The target is a bacterial rubrerythrin diiron-binding domain-containing protein, or possibly one domain of it.

Target sequence: MGITFNADEIFEMAEEIERNGARFYREAAKKTDDEKTKQLLLDMAAMEDGHLHTFEQMRKELGPKDKAQMVFDPDNESALYLQTMADGRGYEGKVSPTEKLTGKETPQEILKIAVDAEKNSVVFYVGLKDLVPAKAGKDKVENIIREEMGHIANLNKELAALK

Starting nanobody, numbered sequentially along the chain: QVQLVESGGGLVQPGGSLRLSCAASGIDFNIFFMGWYRQAPGKQRELVARSRKTLPDLYADSVKGRFTISRDNDKSTVYLQMNSLKPEDTAVYYCNILIYNTSRFGFEGSWGQGTQVTVSS

Backbone model:
């Protein structure tokens, strides 16, 4: 069953991901006593702010035709991919949106949440890349994916160090 | 878990009106998009109308000026007011929502079971 989005809607979704990511990192930093982990989380929040700005600028460069034209996905493959692959399975779905961080999490638990969030972002942006009009900055999306993968590597390194 | 219940379908004469409702239940996530699709026999499901977080409401060309989407955030409900109905509007109408689930860091879509609208003499 097909779902269609235009480019304006797709960028609004990307902006929402970045806003929620930055919010998560800042909330996690407030609930972390370890100064090294806290600074890592704040640095990641700042990088998410940069991604938000990048998406906002790309969205402003859309012309009226880009905003009117629906991105056609007859097999619903990309849209279904966006809808079904984003999950927090690292937490087995146990944390509600309003209780994501209790303040009692270990640094290890916080970093595992962060790794899952970054993986979900990568999955979404890989799908987004193929839906964005070529003129709208596909190369910028590729750079953001690369940065998110770097985040995953850094987070896993810190997670392993906490063992 | 989000569940969607459509209501308001039925049999109506050409030129008539119907109002569809879709109530969302479950944990109240940040609802990003809410909308209506329809599927006529032998055809693919098509977008009818979408209420969007920061953008104006979106309508299919075939329903512009006749259909109006609205939402009541307090009730987590979206409505489709359908006026000047035509036989071509006969279809099963499906509610769809898209939420951002902060626990799973991603968008989640949900579909209702559908409500039949029949426009016939």
């Amino acid at each position: 069953m097909g779902i269609t989005f235009n480019a304006d809607e797709i960028f609004e979704m990307a902006e929402e991901i970045e806003r929620n990511g930055a919010r998560f990192y800042r909330e996690a930093a407030k609930k972390t006593d370890d100064e090294k982990t806290k600074q890592l989380l704040l640095d990641m929040a700042a990088m998410e702010d940069g991604h938000l700005h990048t998406f906002e600028q790309m969205r402003k460069e859309l012309g009226p035709k880009d905003k009117a034209q629906m991105v056609f996905d007859p097999d619903n493959e990309s849209a279904l991919y966006l809808q079904t692959m984003a999950d927090g399975r690292g937490y087995e779905g146990k944390v509600s949106p309003t209780e994501k961080l209790t303040g009692k999490e270990t640094p290890q638990e916080i970093l595992k949440i962060a790794v899952d969030a970054e993986k979900n972002s990568v999955v979404f942006y890989v799908g987004l890349k193929d839906l964005v009009p070529a003129k709208a900055g596909k190369d910028k999306v590729e750079n953001i994916i690369r940065e998110e993968m770097g985040h995953i590597a850094n987070l896993n390194k810190e997670l392993a160090a906490l063992k | 878990q989000v569940q969607l219940v459509e209501s308001g379908g039925g049999l109506v004469q050409p030129g008539g009106s119907l109002r569809l409702s879709c109530a969302a239940s479950g944990i109240d996530f940040n609802i990003f998009f809410m909308g209506w699709y329809r599927q006529a026999p032998g055809k693919q499901r098509e977008l009818v109308a979408r209420s969007r977080k920061t953008l104006p409401d979106l309508y299919a060309d075939s329903v512009k000026g006749r259909f109006t989407i609205s939402r009541d955030n307090d009730k987590s409900t979206v409505y489709l007011q359908m006026n000047s109905l035509k036989p071509e509007d006969t279809a099963v109408y499906y509610c769809n929502i898209l939420i951002y689930n902060t626990s799973r860091f991603g968008f989640e879509g949900s579909w209702g079971q559908g409500t039949q609208v029949t426009v016939s003499s």

All structures and effects on binding described here come from computation, not measurement.

The first trial puts valine in place of the binder's Thr54, tryptophan in place of Tyr100 and threonine in place of Ser103. Thr54, in CDR2, hydrogen-bonds to the target's Glu12. In CDR3, Tyr100 lies against target Glu16, Ile17 and Asn20, and Ser103 grazes Lys100. The variant ranks level with the start, which remains the baseline. Val54 touches Glu12 without hydrogen bonds, Trp100 keeps Ile17 and Asn20, and Thr103 brushes Glu99. The mutations may be individually tolerated or may offset one another.

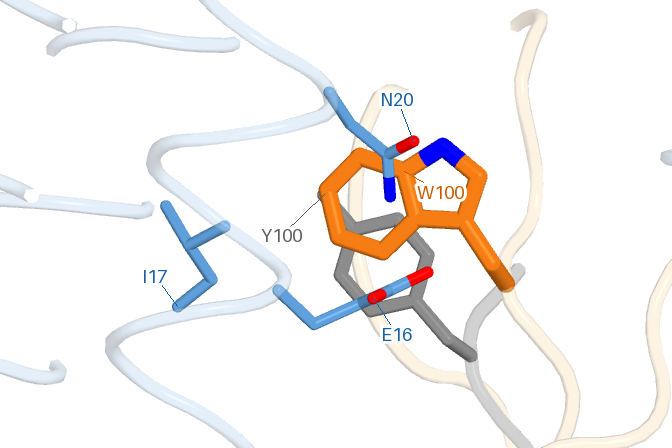
Tryptophan (orange) in place of Tyr100 (gray), with target Glu16, Ile17 and Asn20 (blue). Here and below, any dashes link polar atoms that lie close in one sampled model; the text follows the consensus of the predictions, so the two can differ.

Next come tyrosine in place of Phe32 and valine in place of Thr102. Phe32, in CDR1, rests on the target's Glu12, Met13 and Glu16, while Thr102 skims Asn20 and Lys100. The pair is predicted to be harmful and is dropped. Tyr32 hydrogen-bonds to Glu16 but leaves Glu12 and Met13, and the binder's Lys53 loses its salt bridge to Glu16. Val102 makes only faint contacts. The new hydrogen bond may be poor compensation, though either mutation could be responsible.

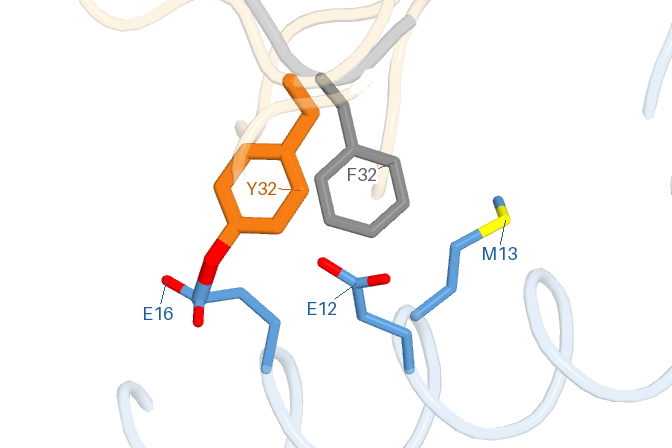
Tyrosine in place of Phe32, with target Glu12, Met13 and Glu16.

The third trial places histidine at both Thr54, the partner of target Glu12, and Gly109, a CDR3 residue just within reach of target Gln83. The ranking hardly moves, and the baseline stands. His109 meets the target's Ile3, His54 touches Glu12 without hydrogen bonding, and the binder's Leu55 slips off Asp8. The hydrogen bonds at position 54 again appear dispensable, unless the partner mutation masks their loss.

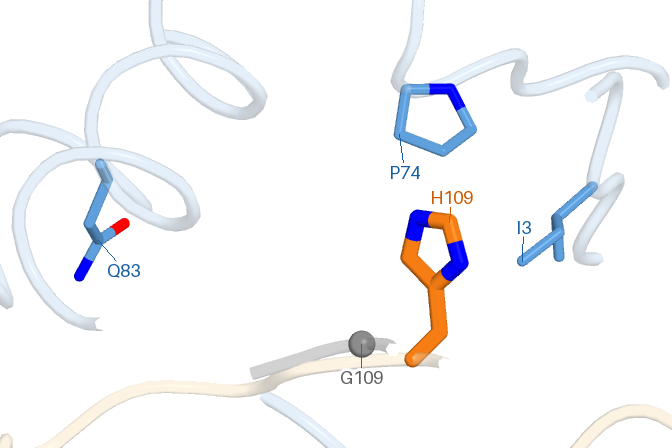
Histidine in place of Gly109, with target Ile3, Pro74 and Gln83.

Aspartate in place of Ser103 alters a residue that only grazes the target's Lys100. It is predicted to be harmless but no help, and is not kept. Asp103 settles against target Thr98 and forms no salt bridge with the lysine, which may be why the charge adds nothing.

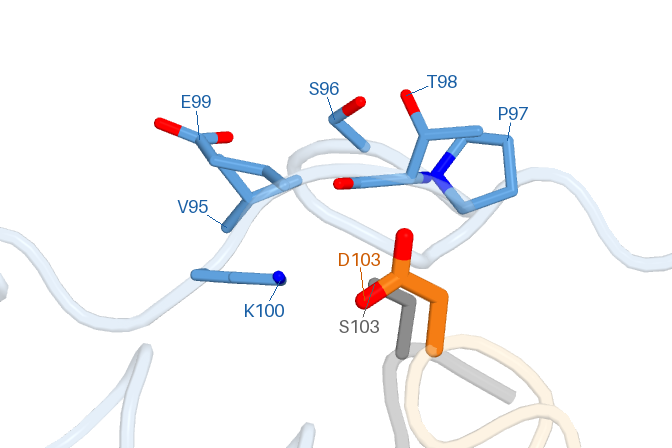
Aspartate in place of Ser103, with the target loop from Val95 to Lys100.

The fifth trial combines phenylalanine in place of Tyr100, tryptophan in place of Phe105 and leucine in place of Glu108. Tyr100 covers target Glu16, Ile17 and Asn20, Phe105 sits on Phe24, Ile113 and Ala117, and Glu108 brushes Gln83. Together they are expected to enhance affinity, and the variant becomes the baseline. Phe100 retains the tyrosine's partners, and Leu108 scarcely reaches target Leu82. Trp105 spans Gly21, Phe24, Tyr25, Ala117 and Glu118 on the target's helices. The binder also gains hydrogen bonds from Tyr37 to the backbone of target Thr4 and from the Thr102 backbone to Asn20. The broad indole ring plausibly fills the space over the small glycine and alanine, but its share of the gain is not isolated.

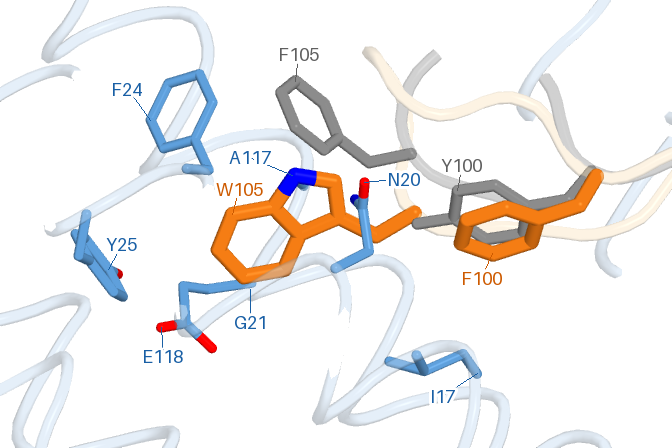
Tryptophan in place of Phe105 and phenylalanine in place of Tyr100, with target Ile17, Asn20, Gly21, Phe24, Tyr25, Ala117 and Glu118.

Serine is then tried in place of Arg104. This CDR3 arginine lies along the target's Tyr91 and Val95, forms a salt bridge with Asp116 and hydrogen-bonds through its backbone to Asn120. The variant ranks about the same and is set aside. Ser104 gives up the salt bridge and Val95 but preserves Tyr91 and the bond to Asn120, suggesting that the backbone matters more here than the charge.

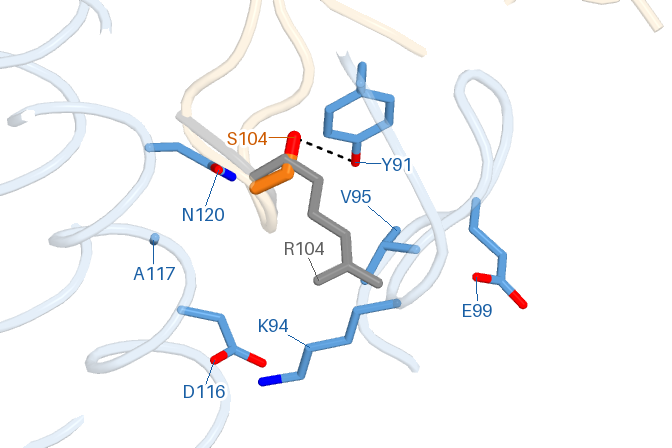
Serine in place of Arg104, with target Tyr91, Val95, Asp116 and Asn120 among the surrounding residues.

In the seventh trial, arginine in place of Phe100 replaces the ring lying on target Glu16, Ile17 and Asn20. The variant ranks far lower and is discarded. Arg100 forms a salt bridge with Glu16, but loses Ile17 and approaches the target's Arg23. The hydrogen bonds recently gained by binder Tyr37 and Thr102 disappear. Tyrosine, tryptophan and phenylalanine all reach Ile17, so lost nonpolar packing and repulsion between the arginines are likely causes.

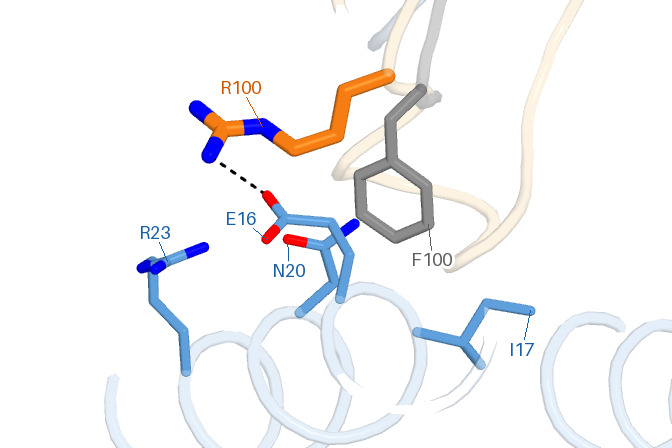
Arginine in place of Phe100, with target Glu16, Ile17, Asn20 and Arg23.

Threonine in place of Ser103 now comes alone, at a point where the serine hydrogen-bonds to the backbone of target Glu99. The mutation is predicted to be helpful and joins the baseline. Thr103 keeps that bond, and the binder's Asp28 comes to rest on target Thr98. The branched side chain may steady CDR3, although the contacts explain little. The same mutation brought no net gain in the first trial, so its value may depend on its neighbors.

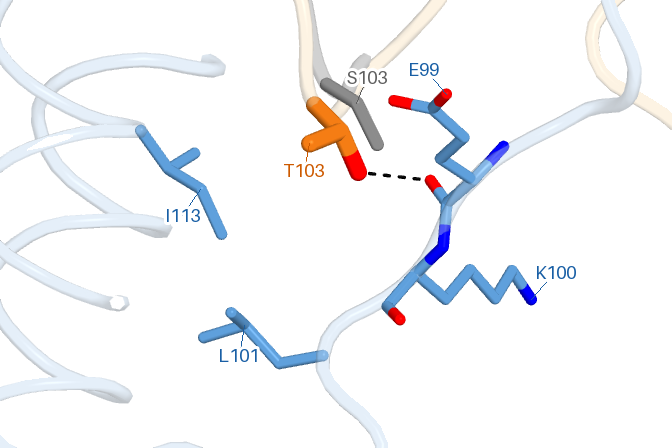
Threonine in place of Ser103, with target Glu99, Lys100, Leu101 and Ile113.

The ninth trial puts tyrosine in place of Trp105, whose ring covers target Gly21, Phe24, Tyr25, Ala117 and Glu118. A large reduction in affinity is expected, and tryptophan stays. Tyr105 lies outside that site, only skimming Met85, Gly90, Tyr91 and Asn120, and the binder's Phe107 loses target Phe124. Since phenylalanine also reached Phe24 and Ala117, size alone is an unlikely explanation. The tyrosine hydroxyl may fit poorly on this largely nonpolar surface.

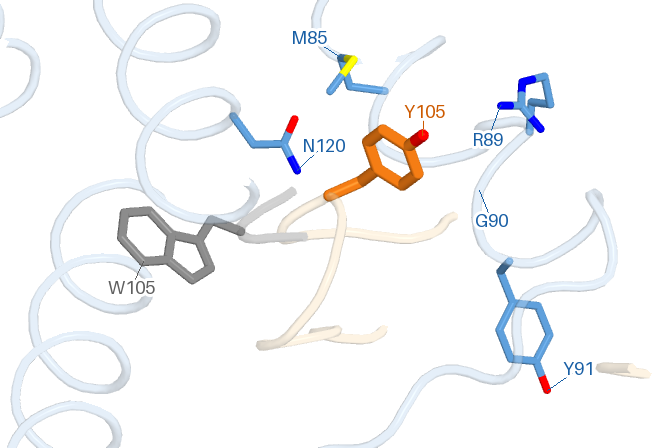
Tyrosine in place of Trp105, with the old binder laid onto the new pose beside target Met85, Arg89, Gly90, Tyr91 and Asn120.

Alanine in place of Phe29 is next paired with valine in place of Gly106. Phe29, in CDR1, leans on the target's Thr98 and Lys100, while Gly106, in CDR3, has only slight contact with Met85. This variant ranks higher and takes over as the baseline. Ala29 has no lasting target contact, whereas Val106 nestles against Tyr91 and Asn120. Binder Tyr37, Leu98 and Thr103 pick up target Ile3, Ala86 and Leu101, respectively, while Asp28 leaves Thr98. Valine probably fills space that glycine left empty, though removing the phenylalanine may also help the loops settle.

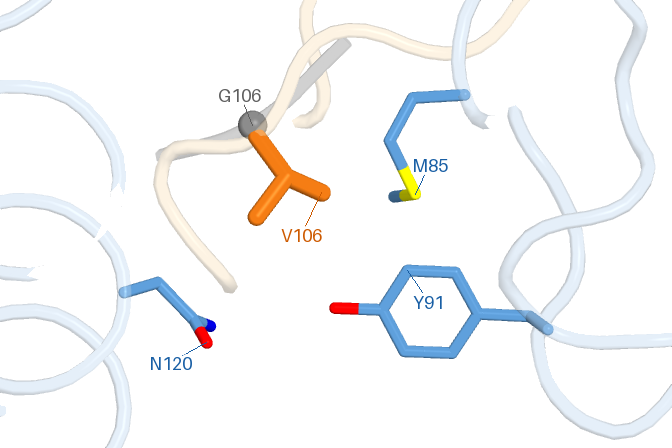
Valine in place of Gly106, with target Met85, Tyr91 and Asn120.

Valine in place of Phe107 shortens a CDR3 side chain that stretches across target Met13, Glu16 and Ile17. It is predicted to be harmful and is not adopted. Val107 holds only Met13, which the binder's Leu98 no longer touches. Although Trp105 picks up Ile17, valine seems too short to cover this face of the helix.

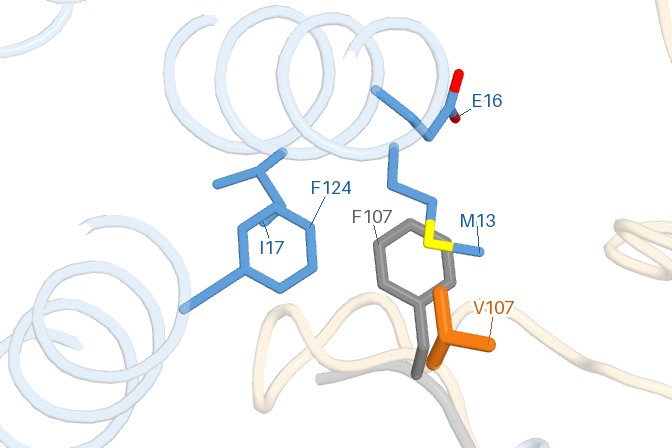
Valine in place of Phe107, with target Met13, Glu16, Ile17 and Phe124.

The twelfth trial introduces leucine in place of Ile27 and serine in place of both Arg52 and Thr102. Ile27, in CDR1, touches target Thr98, Arg52, in CDR2, forms a salt bridge with Glu9, and Thr102 lies against Asn20 with a backbone hydrogen bond. The set ranks much lower, leaving the baseline unchanged. The binder shifts on the target, with Leu27 moving to Val95, Ser52 hydrogen-bonding to Glu12 and Ser102 nearly losing Asn20. Weakened holds on Glu9 and Asn20 could both contribute.

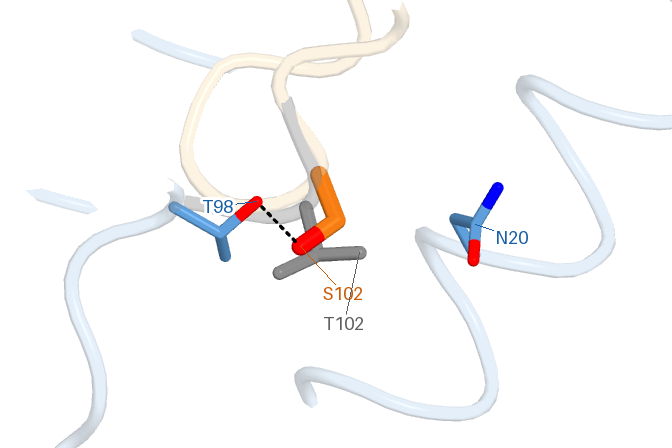
Serine in place of Thr102, with target Asn20 and Thr98.

Glutamate in place of Leu108 restores the starting residue where leucine now rests on target Tyr91 and Pro97. The change is predicted to be neutral, and leucine is retained. Glu108 lies along Val95 and Ser96, hydrogen-bonding to the serine's side chain and backbone. This target loop apparently accepts polar or nonpolar partners, which hints that the fifth trial owed more to position 100 or 105.

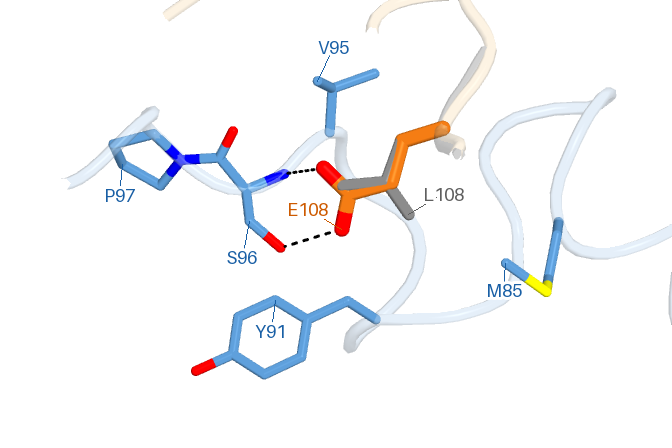
Glutamate in place of Leu108, with target Met85, Tyr91, Val95, Ser96 and Pro97.

Another trial brings alanine in place of Leu55, valine in place of Leu58 and proline in place of Ile99. In CDR2, Leu55 covers target Asp8, Glu9 and Glu12, and Leu58 grazes Asn6, Glu9 and Met70. Ile99, in CDR3, touches Pro97. The combination is expected to reduce affinity sharply and is dropped. Ala55 hardly reaches the helix, Val58 stays peripheral and Pro99 has no stable contact. The binder moves, and Thr102 loses its bond to target Asn20. Lost packing or a CDR3 backbone distorted by proline could explain the fall, which new salt bridges from binder Arg52 to Asp8 and Glu12 do not prevent.

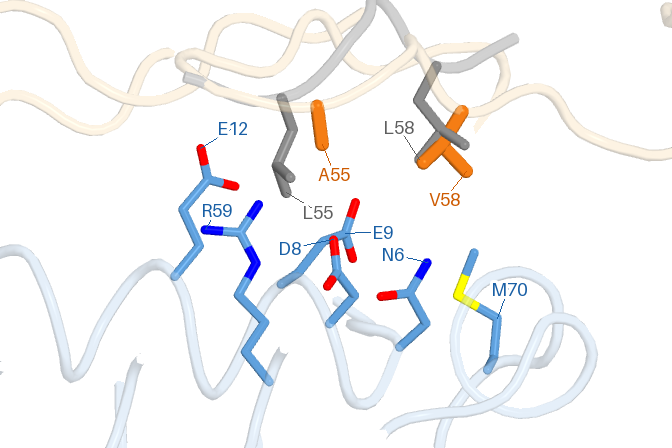
Alanine in place of Leu55 and valine in place of Leu58, with target Asn6, Asp8, Glu9, Glu12, Arg59 and Met70.

The fifteenth trial tests histidine in place of Asn30, isoleucine in place of Arg52 and asparagine in place of Leu98. Asn30, in CDR1, brushes target Lys100, Arg52 pairs with Glu9, and Leu98, in CDR3, sits among Phe5, Met13 and Ala86. The variant ranks far below the baseline and is not kept. His30 hydrogen-bonds to Glu16, but Ile52 touches Glu9 without a salt bridge and Asn98 only skims Ala86. Losing the charge pair and putting an amide into a hydrophobic cluster are both plausible costs.

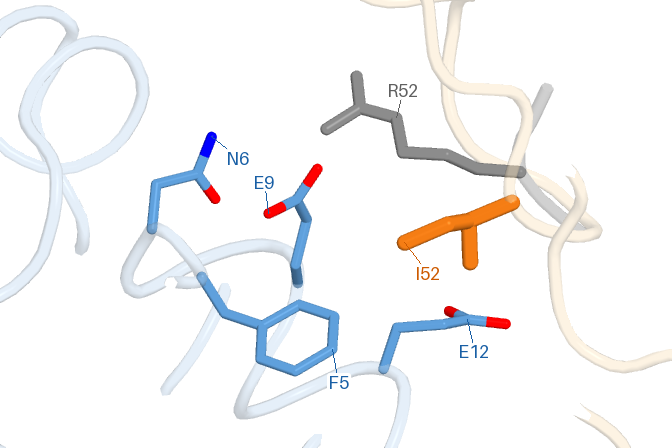
Isoleucine in place of Arg52, with target Phe5, Asn6, Glu9 and Glu12.

The best design overall comes from the tenth trial and carries Ala29, Phe100, Thr103, Trp105, Val106 and Leu108. It ranks far above the start, and its interface is predicted with confidence.

Final sequence: QVQLVESGGGLVQPGGSLRLSCAASGIDANIFFMGWYRQAPGKQRELVARSRKTLPDLYADSVKGRFTISRDNDKSTVYLQMNSLKPEDTAVYYCNILIFNTTRWVFLGSWGQGTQVTVSS

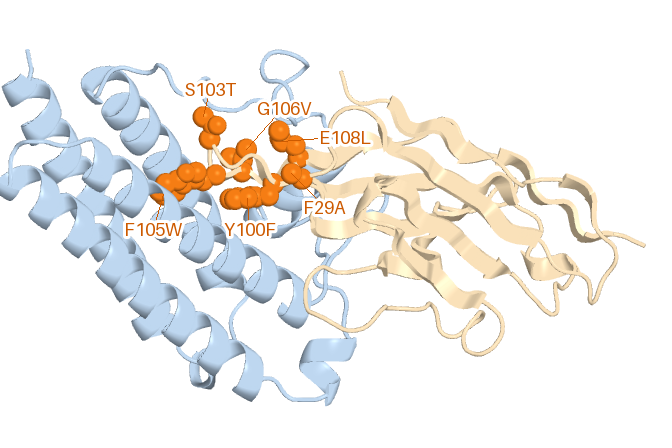
The final complex, with the target pale blue, the binder pale orange and side chains that differ from the start as orange spheres.

Against this target, the predictions favor large nonpolar CDR3 side chains on the helices: tryptophan at binder position 105 over target Gly21, Phe24, Tyr25 and Ala117, and phenylalanines at 100 and 107 over Ile17 and its neighbors. Threonine is preferred to serine at 103 in this setting. Valine at 106, beside target Tyr91 and Asn120, is favored together with alanine at 29.

The predictions also support keeping binder Phe32, Leu55 and Leu98 for packing, Thr102 against target Asn20, and Arg52 opposite target Glu9, although these were changed only in combination. Binder Arg50 and Lys53, never varied, add salt bridges to the same acidic helix. Positions 104 and 108, and probably 54, allow more freedom. The mutations to avoid are arginine at 100, tyrosine at 105 and valine at 107, and a new hydrogen bond or salt bridge is generally not expected to make up for lost packing on the helices.